The target is a bacterial HTH merR-type domain-containing protein.

Target sequence: MSSDITTTQSEATLTIKEMAAQSGISEYTLRYYEKIGLIEPIPRDGSSGHRRYSAEMARRLETLACLRASGLSLDDMRQYLRLREHGRESAAEQKALFQAHAEKVAEEIRLLRVRQRFLDGKVAYWDAQMKGDTELAEQIAAQNQEIAKELK

Starting binder: MSEEDRRESEAELAEFFGQFAAGAEDIEEDLAAGVITEEDVEEQLEEIRRDLEQLLARIAERRRRGRRR

Predicted complex (target, then binder):
């Protein structure tokens, strides 16, 4: 028992600095997640007082970092963690959560591609103007106005 | 659009202030307890500054888009 505790201090645990470096979540955000109950309180080393993130918690936080980087809201992250507690019993709900977000991301990609087409149209417009092809420039401008409607 | 962009910016600012307030309280507790040093606090303040700059850049970009196109 005692030797296990001592070994645990040196085993696969991360300080808050190490957790931040590994996950990309800033130290103050890690403190915030704990404070608001998004994650459970992190055990502290009895000698140093430093937080010690277990390998399991590190994996959770790395997943949360990916979810956050993918645009999930704090509420979505809370839902994911609640569903995760039920494991396979909540598989359909977890699938639905990620499907809904994946569809949201797909729409964002579509809009970014529309934005790119609009900018390409501006480039083409001025290229036509430089060449003195006013008729082509007017055609491009008209097409670009239709593209701009999708941006609104 | 502009109204939706304004709401999004306000939500991000509110979240940032919540993170800062809660994080700063926890940082202060650790500093007072000797768990972290003043250097550690300075590092975290620098990270907060970078995150705030990124947020402000996003807000500025939204305003630029809404104003020009």
């Amino acid at each position: 028992m005692s030797s296990d505790i001592t070994t645990t201090q040196s085993e696969a645990t991360l300080t808050i600095k190490e957790m931040a470096a590994q996950s990309g979540i800033s130290e103050y955000t890690l403190r915030y997640y704990e404070k608001i109950g998004l994650i459970e309180p992190i055990p502290r080393d009895g000698s140093s007082g430093h937080r010690r993130y277990s390998a399991e918690m590190a994996r959770r936080l790395e997943t949360l970092a990916c979810l956050r980087a993918s645009g999930l809201s704090l509420d979505d992250m809370r839902q994911y963690l609640r569903l995760r507690e039920h494991g396979r019993e909540s598989a359909a709900e977890q699938k639905a959560l990620f499907q809904a977000h994946a569809e949201k991301v797909a729409e964002e990609i579509r809009l970014l591609r529309v934005r790119q087409r609009f900018l390409d149209g501006k480039v083409a417009y001025w290229d036509a103007q430089m060449k003195g092809d006013t008729e082509l420039a007017e055609q491009i401008a008209a097409q670009n106005q239709e593209i701009a409607k999708e941006l609104k | 659009m502009s109204e939706e962009d304004r709401r999004e910016s306000e939500a991000e600012l509110a979240e940032f202030f919540g993170q800062f307030a809660a994080g700063a309280e926890d940082i202060e507790e650790d500093l007072a307890a000797g768990v972290i040093t003043e250097e550690d606090v300075e590092e975290q303040l620098e990270e907060i500054r970078r995150d705030l700059e990124q947020l402000l850049a996003r807000i500025a970009e939204r305003r630029r888009r809404g104003r020009r196109r």

All structures and effects on binding described here are computed estimates, untested by experiment.

## Step 1: Asp26, Glu29 and Asp30

The binder's first helix received arginine in place of Asp26, aspartate in place of Glu29 and proline in place of Asp30. Asp26 had formed salt bridges with target Arg31 and Arg51, and Asp30 with both of these and Arg44. Glu29 had grazed target Lys35.

The prediction was a large regression from the starting design, with no reliable bound arrangement. Lost salt bridges, charge repulsion and a helix-breaking proline could each have contributed.

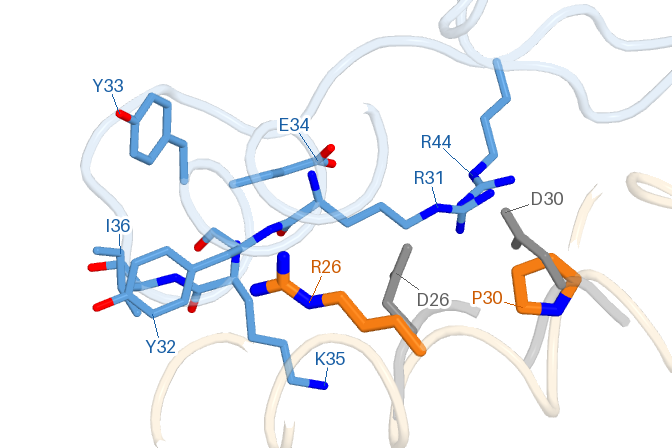
Arginine at 26 and proline at 30, overlaid on the earlier pose near target Arg31, Lys35 and Arg44, with old side chains gray, new ones orange and target residues blue. Dashes in these pictures mark polar contacts in a single prediction; a bond that most other predictions lack is treated as absent in the text.

## Step 2: Gln19

Methionine went in place of the binder's Gln19, which had rested against target Tyr28 and Tyr32 and hydrogen-bonded to Thr29.

With this edit, predicted binding was about the same. Methionine lay against all these residues, and binder Glu47 gained contact with Tyr28. Nonpolar packing may have offset the lost hydrogen bond. The edit was not kept.

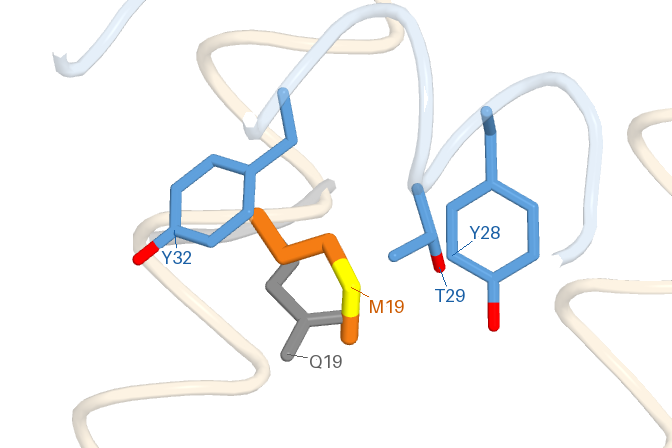
Methionine at 19 with target Tyr28, Thr29 and Tyr32.

## Step 3: Glu25

Isoleucine was tried in place of the binder's Glu25, which had only brushed target Lys35.

The variant was expected to keep roughly the starting affinity and was set aside. Isoleucine found no lasting contact, suggesting a peripheral position.

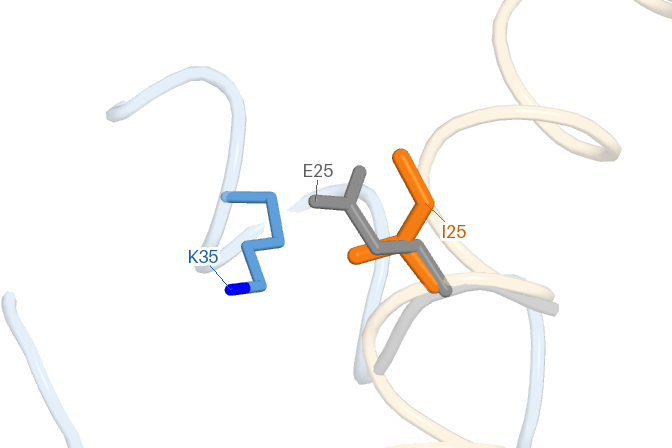
Isoleucine at 25 with target Lys35.

## Step 4: Glu25

Next came glutamine in place of the same glutamate at the fringe of target Lys35.

This binder performed like the starting design in the models and was not retained. Glutamine made no steady contact. Binder Glu47 gained a hydrogen bond to the backbone of target Glu27, while binder Ala22 left Lys35. Charge at 25 apparently mattered little.

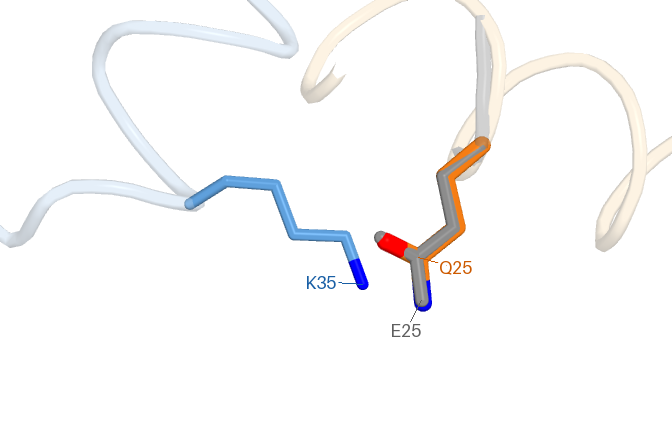
Glutamine at 25 with target Lys35.

## Step 5: Gly23

Alanine went in place of Gly23, in the binder's first helix, which had scarcely reached target Tyr28 and Arg31.

The computed result was an improvement, making this the best design so far. The new methyl group sat against Tyr28. It probably filled a small gap, and alanine also favors a helix more than glycine does.

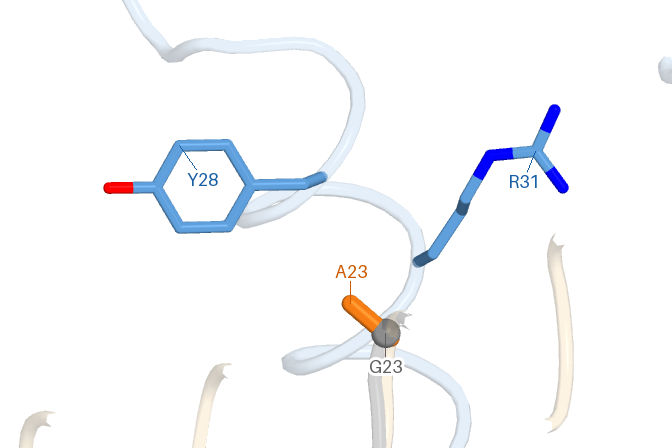
Alanine at 23 with target Tyr28 and Arg31.

## Step 6: Asp26, Val35 and Ile48

The binder took tyrosine in place of Asp26, leucine in place of Val35 and methionine in place of Ile48. Asp26 had touched target Arg31 and Lys35 and paired with Arg31 and Arg51. Val35, in the loop, had rested on target Gly49 and His50, and Ile48 on target Tyr28.

With these edits, modeled binding was far worse. Tyrosine kept the packing but lost the salt bridges, leucine touched Gly49 and made a backbone hydrogen bond with His50, and methionine stayed on Tyr28. Binder Gln19 lost its bond to Thr29, and binder Glu29 a salt bridge to Lys35. Removing the acid was a plausible cause, though not isolated.

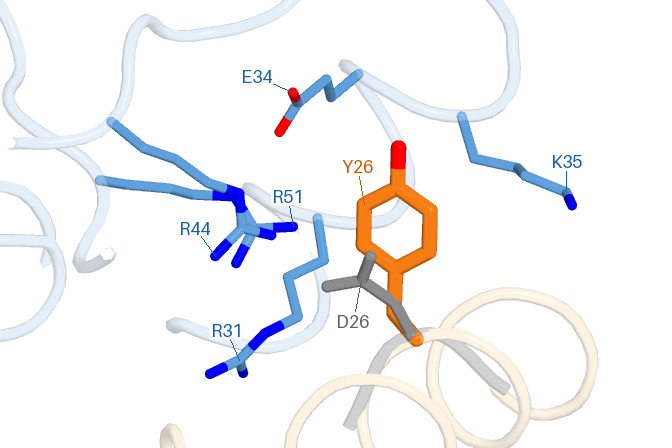
Tyrosine at 26 with target Arg31, Lys35 and Arg51.

## Step 7: Gln44

Methionine was put in place of Gln44, in the binder's second helix, which had hydrogen-bonded to target Glu27 and Arg31.

The variant was predicted to lose much of its affinity, and no trustworthy complex emerged. Methionine could not replace those bonds, so this charged spot probably needed a polar partner.

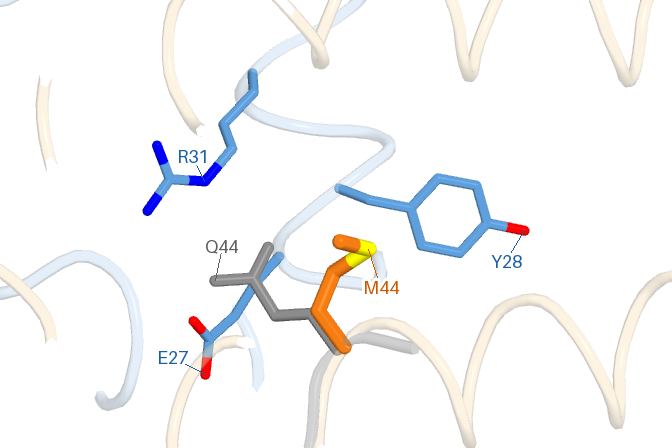
Methionine at 44, overlaid on the earlier pose beside target Glu27, Tyr28 and Arg31.

## Step 8: Asp30, Val35 and Arg69

The binder received glutamine in place of Asp30, isoleucine in place of Val35 and leucine in place of Arg69. Asp30 had paired with target Arg31, Arg44 and Arg51, Val35 had lain on target Gly49 and His50, and terminal Arg69 had skimmed target Lys152.

This binder fell far below the best design so far in the prediction, and its placement was uncertain. Neutralizing Asp30 among the arginines was the likeliest, though unproven, explanation.

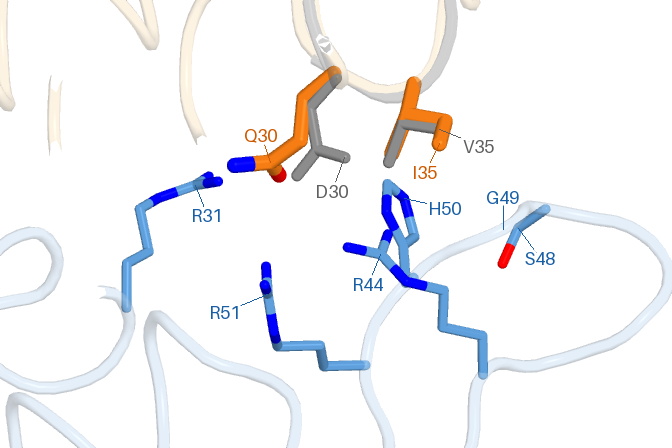
Glutamine at 30 and isoleucine at 35, overlaid on the earlier pose near target Arg31, Arg44, Gly49, His50 and Arg51.

## Step 9: Gln19, Asp40 and Gln44

The binder took methionine in place of Gln19 and glutamate in place of both Asp40 and Gln44. Gln19 had touched target Tyr32 and hydrogen-bonded to Thr29, Asp40 had paired with target Lys17, and Gln44 had hydrogen-bonded to target Glu27 and Arg31.

The calculation showed an improvement, and this became the best design so far. Met19 packed against Tyr28, Thr29 and Tyr32, while Glu40 hardly reached Lys17. Glu44 formed a salt bridge with Arg31, despite lying against the like-charged Glu27. That bridge may have helped, especially as Met19 alone had changed little, but no edit could be credited individually.

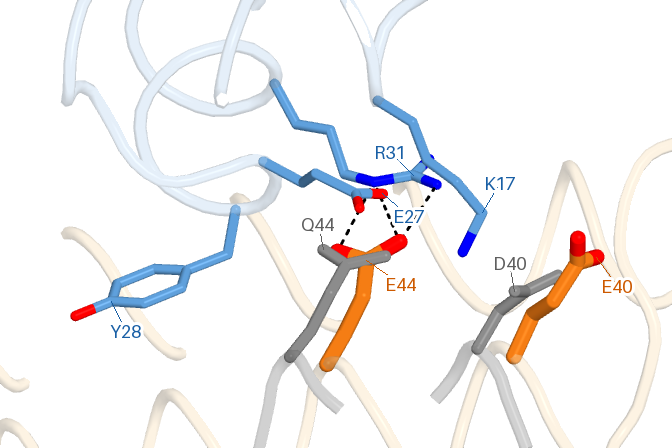
Glutamates at 40 and 44 with target Lys17, Glu27 and Arg31.

## Step 10: Ile48

Methionine went in place of Ile48, where the binder's second helix met target Tyr28.

With it, the binder was expected to bind about equally well, so isoleucine stayed. Methionine also touched the ring, which seemed to accept either nonpolar shape.

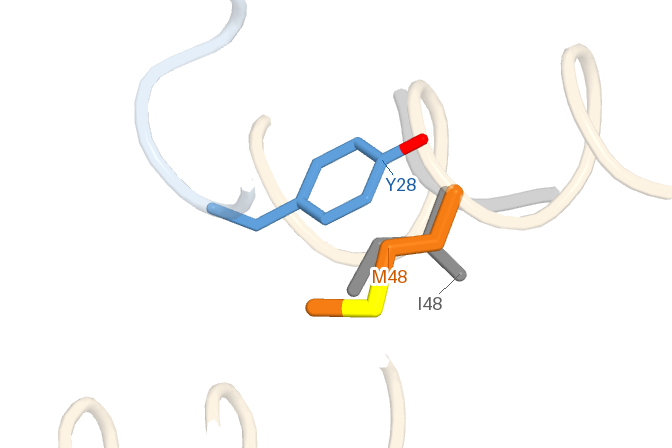
Methionine at 48 with target Tyr28.

## Step 11: Val35

Isoleucine was tried in place of the binder's Val35, which had rested on target Gly49 and His50.

Predicted affinity held about level, and valine stayed. Isoleucine made the same contacts, its extra carbon apparently adding little. This made it an unlikely sole cause of the loss in step 8.

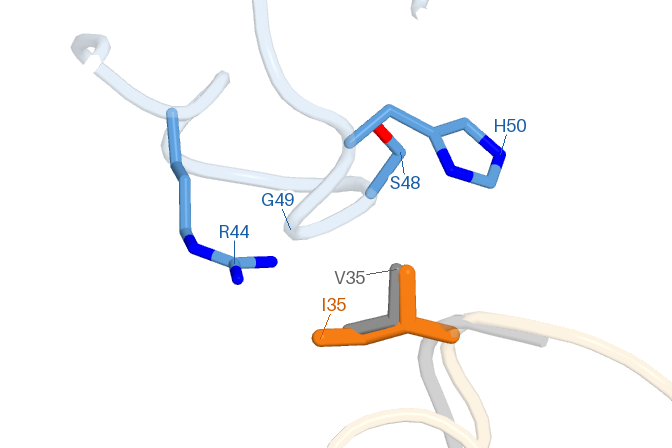
Isoleucine at 35 with target Gly49 and His50.

## Step 12: Glu15

Aspartate went in place of the binder's Glu15, which had formed a salt bridge with target Arg68.

This binder matched the best design so far in the models and was not adopted. The shorter acid made no persistent contact, so the bridge was probably dispensable.

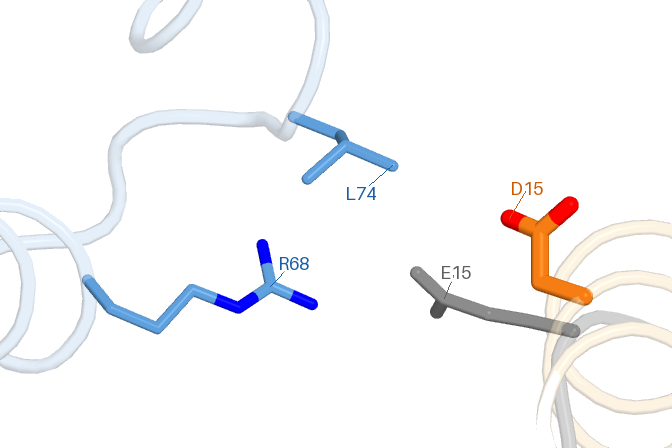
Aspartate at 15 with target Arg68 and Leu74.

## Step 13: Val35, Glu47 and Ile48

The binder received isoleucine in place of Val35, glutamine in place of Glu47 and methionine in place of Ile48. The old residues had touched the target's Gly49 and His50, Ser26, and Tyr28, respectively.

The prediction was essentially no change, and none was carried forward. Ile35 and Met48 preserved their contacts, while Gln47 shifted to Tyr28. Position 47 seemed not to require a charge.

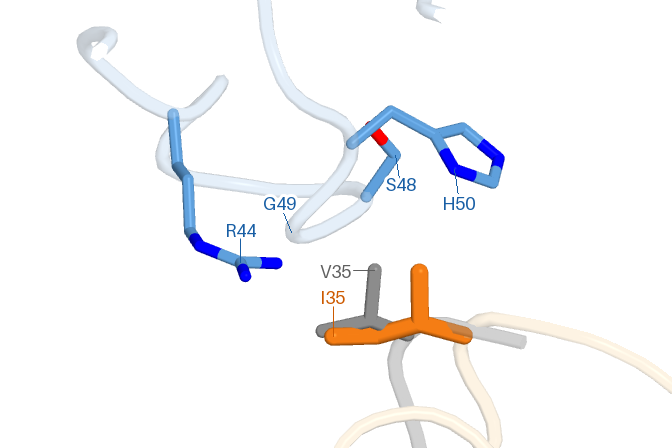
Isoleucine at 35 with target Ser48, Gly49 and His50.

## Step 14: Ala22

Valine was put in place of the binder's Ala22, which had sat against target Tyr32 and Lys35.

With valine, modeled binding was much the same, so alanine remained. The packing persisted, and binder Asp26 gained a salt bridge to Lys35. There was apparently room for more bulk, but little reward.

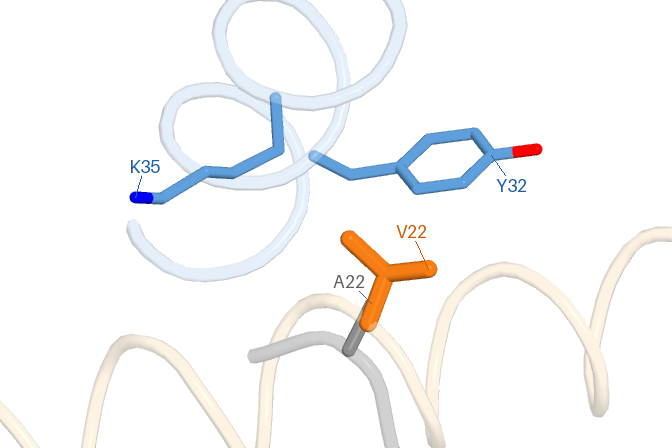
Valine at 22 with target Tyr32 and Lys35.

## Step 15: Asp51

Glutamate went in place of the binder's Asp51, which had packed against and hydrogen-bonded to target Tyr28.

The variant was predicted to lose affinity and was dropped. Both interactions survived, so the contacts did not explain the loss. The longer side chain may have paid more to hold its position.

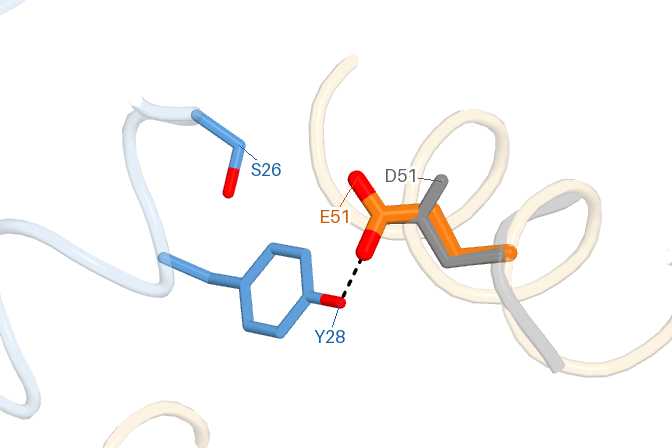
Glutamate at 51 with target Ser26 and Tyr28.

## Step 16: Glu15, Glu44 and Glu47

The binder took isoleucine in place of Glu15, aspartate in place of Glu44 and isoleucine in place of Glu47. Glu15 had paired with target Arg68, Glu44 had paired with target Arg31 beside Glu27, and Glu47 had touched target Ser26.

In the models, this binder underperformed the best design so far and was discarded. Ile15 had no stable contact, Ile47 moved onto Tyr28, and binder Val35 gained a backbone hydrogen bond to target His50. Asp44 stayed near Glu27 but lost Arg31. Repulsion without the compensating salt bridge was a plausible cause, though the edits were not separated.

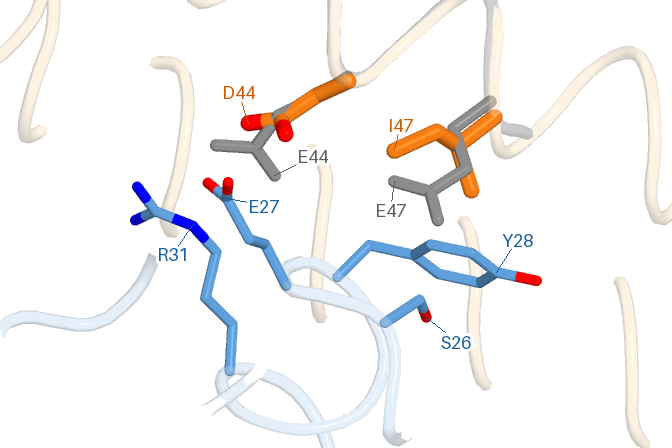
Aspartate at 44 and isoleucine at 47 with target Ser26, Glu27, Tyr28 and Arg31.

## What the predictions favored

The best design overall came from step 9 and carried Met19, Ala23, Glu40 and Glu44. Its modeled interface was confident, and its predicted binding far better than at the start.

Final binder: MSEEDRRESEAELAEFFGMFAAAAEDIEEDLAAGVITEEEVEEELEEIRRDLEQLLARIAERRRRGRRR

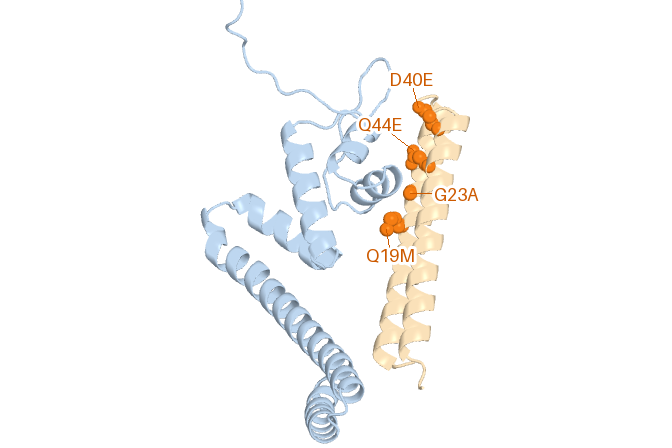
The final complex, with the target pale blue, the binder pale orange and side chains that differ from the start as orange spheres.

The predictions favored acids at binder positions 26 and 30, facing the target's patch of Arg31, Arg44 and Arg51. Position 44 needed a polar side chain long enough to reach Arg31, with glutamate in the best design. Around target Tyr28 and Tyr32, they favored alanine over glycine at 23, aspartate over glutamate at 51, and nonpolar packing at 22 and 48, with methionine or glutamine at 19. Valine or isoleucine at 35 suited target Gly49 and His50, while positions 15, 25 and 47 tolerated some change.

The changes to avoid were methionine at 44, glutamate at 51 and, on the evidence of combined edits only, shortening Glu44 or removing the acids at 26 and 30.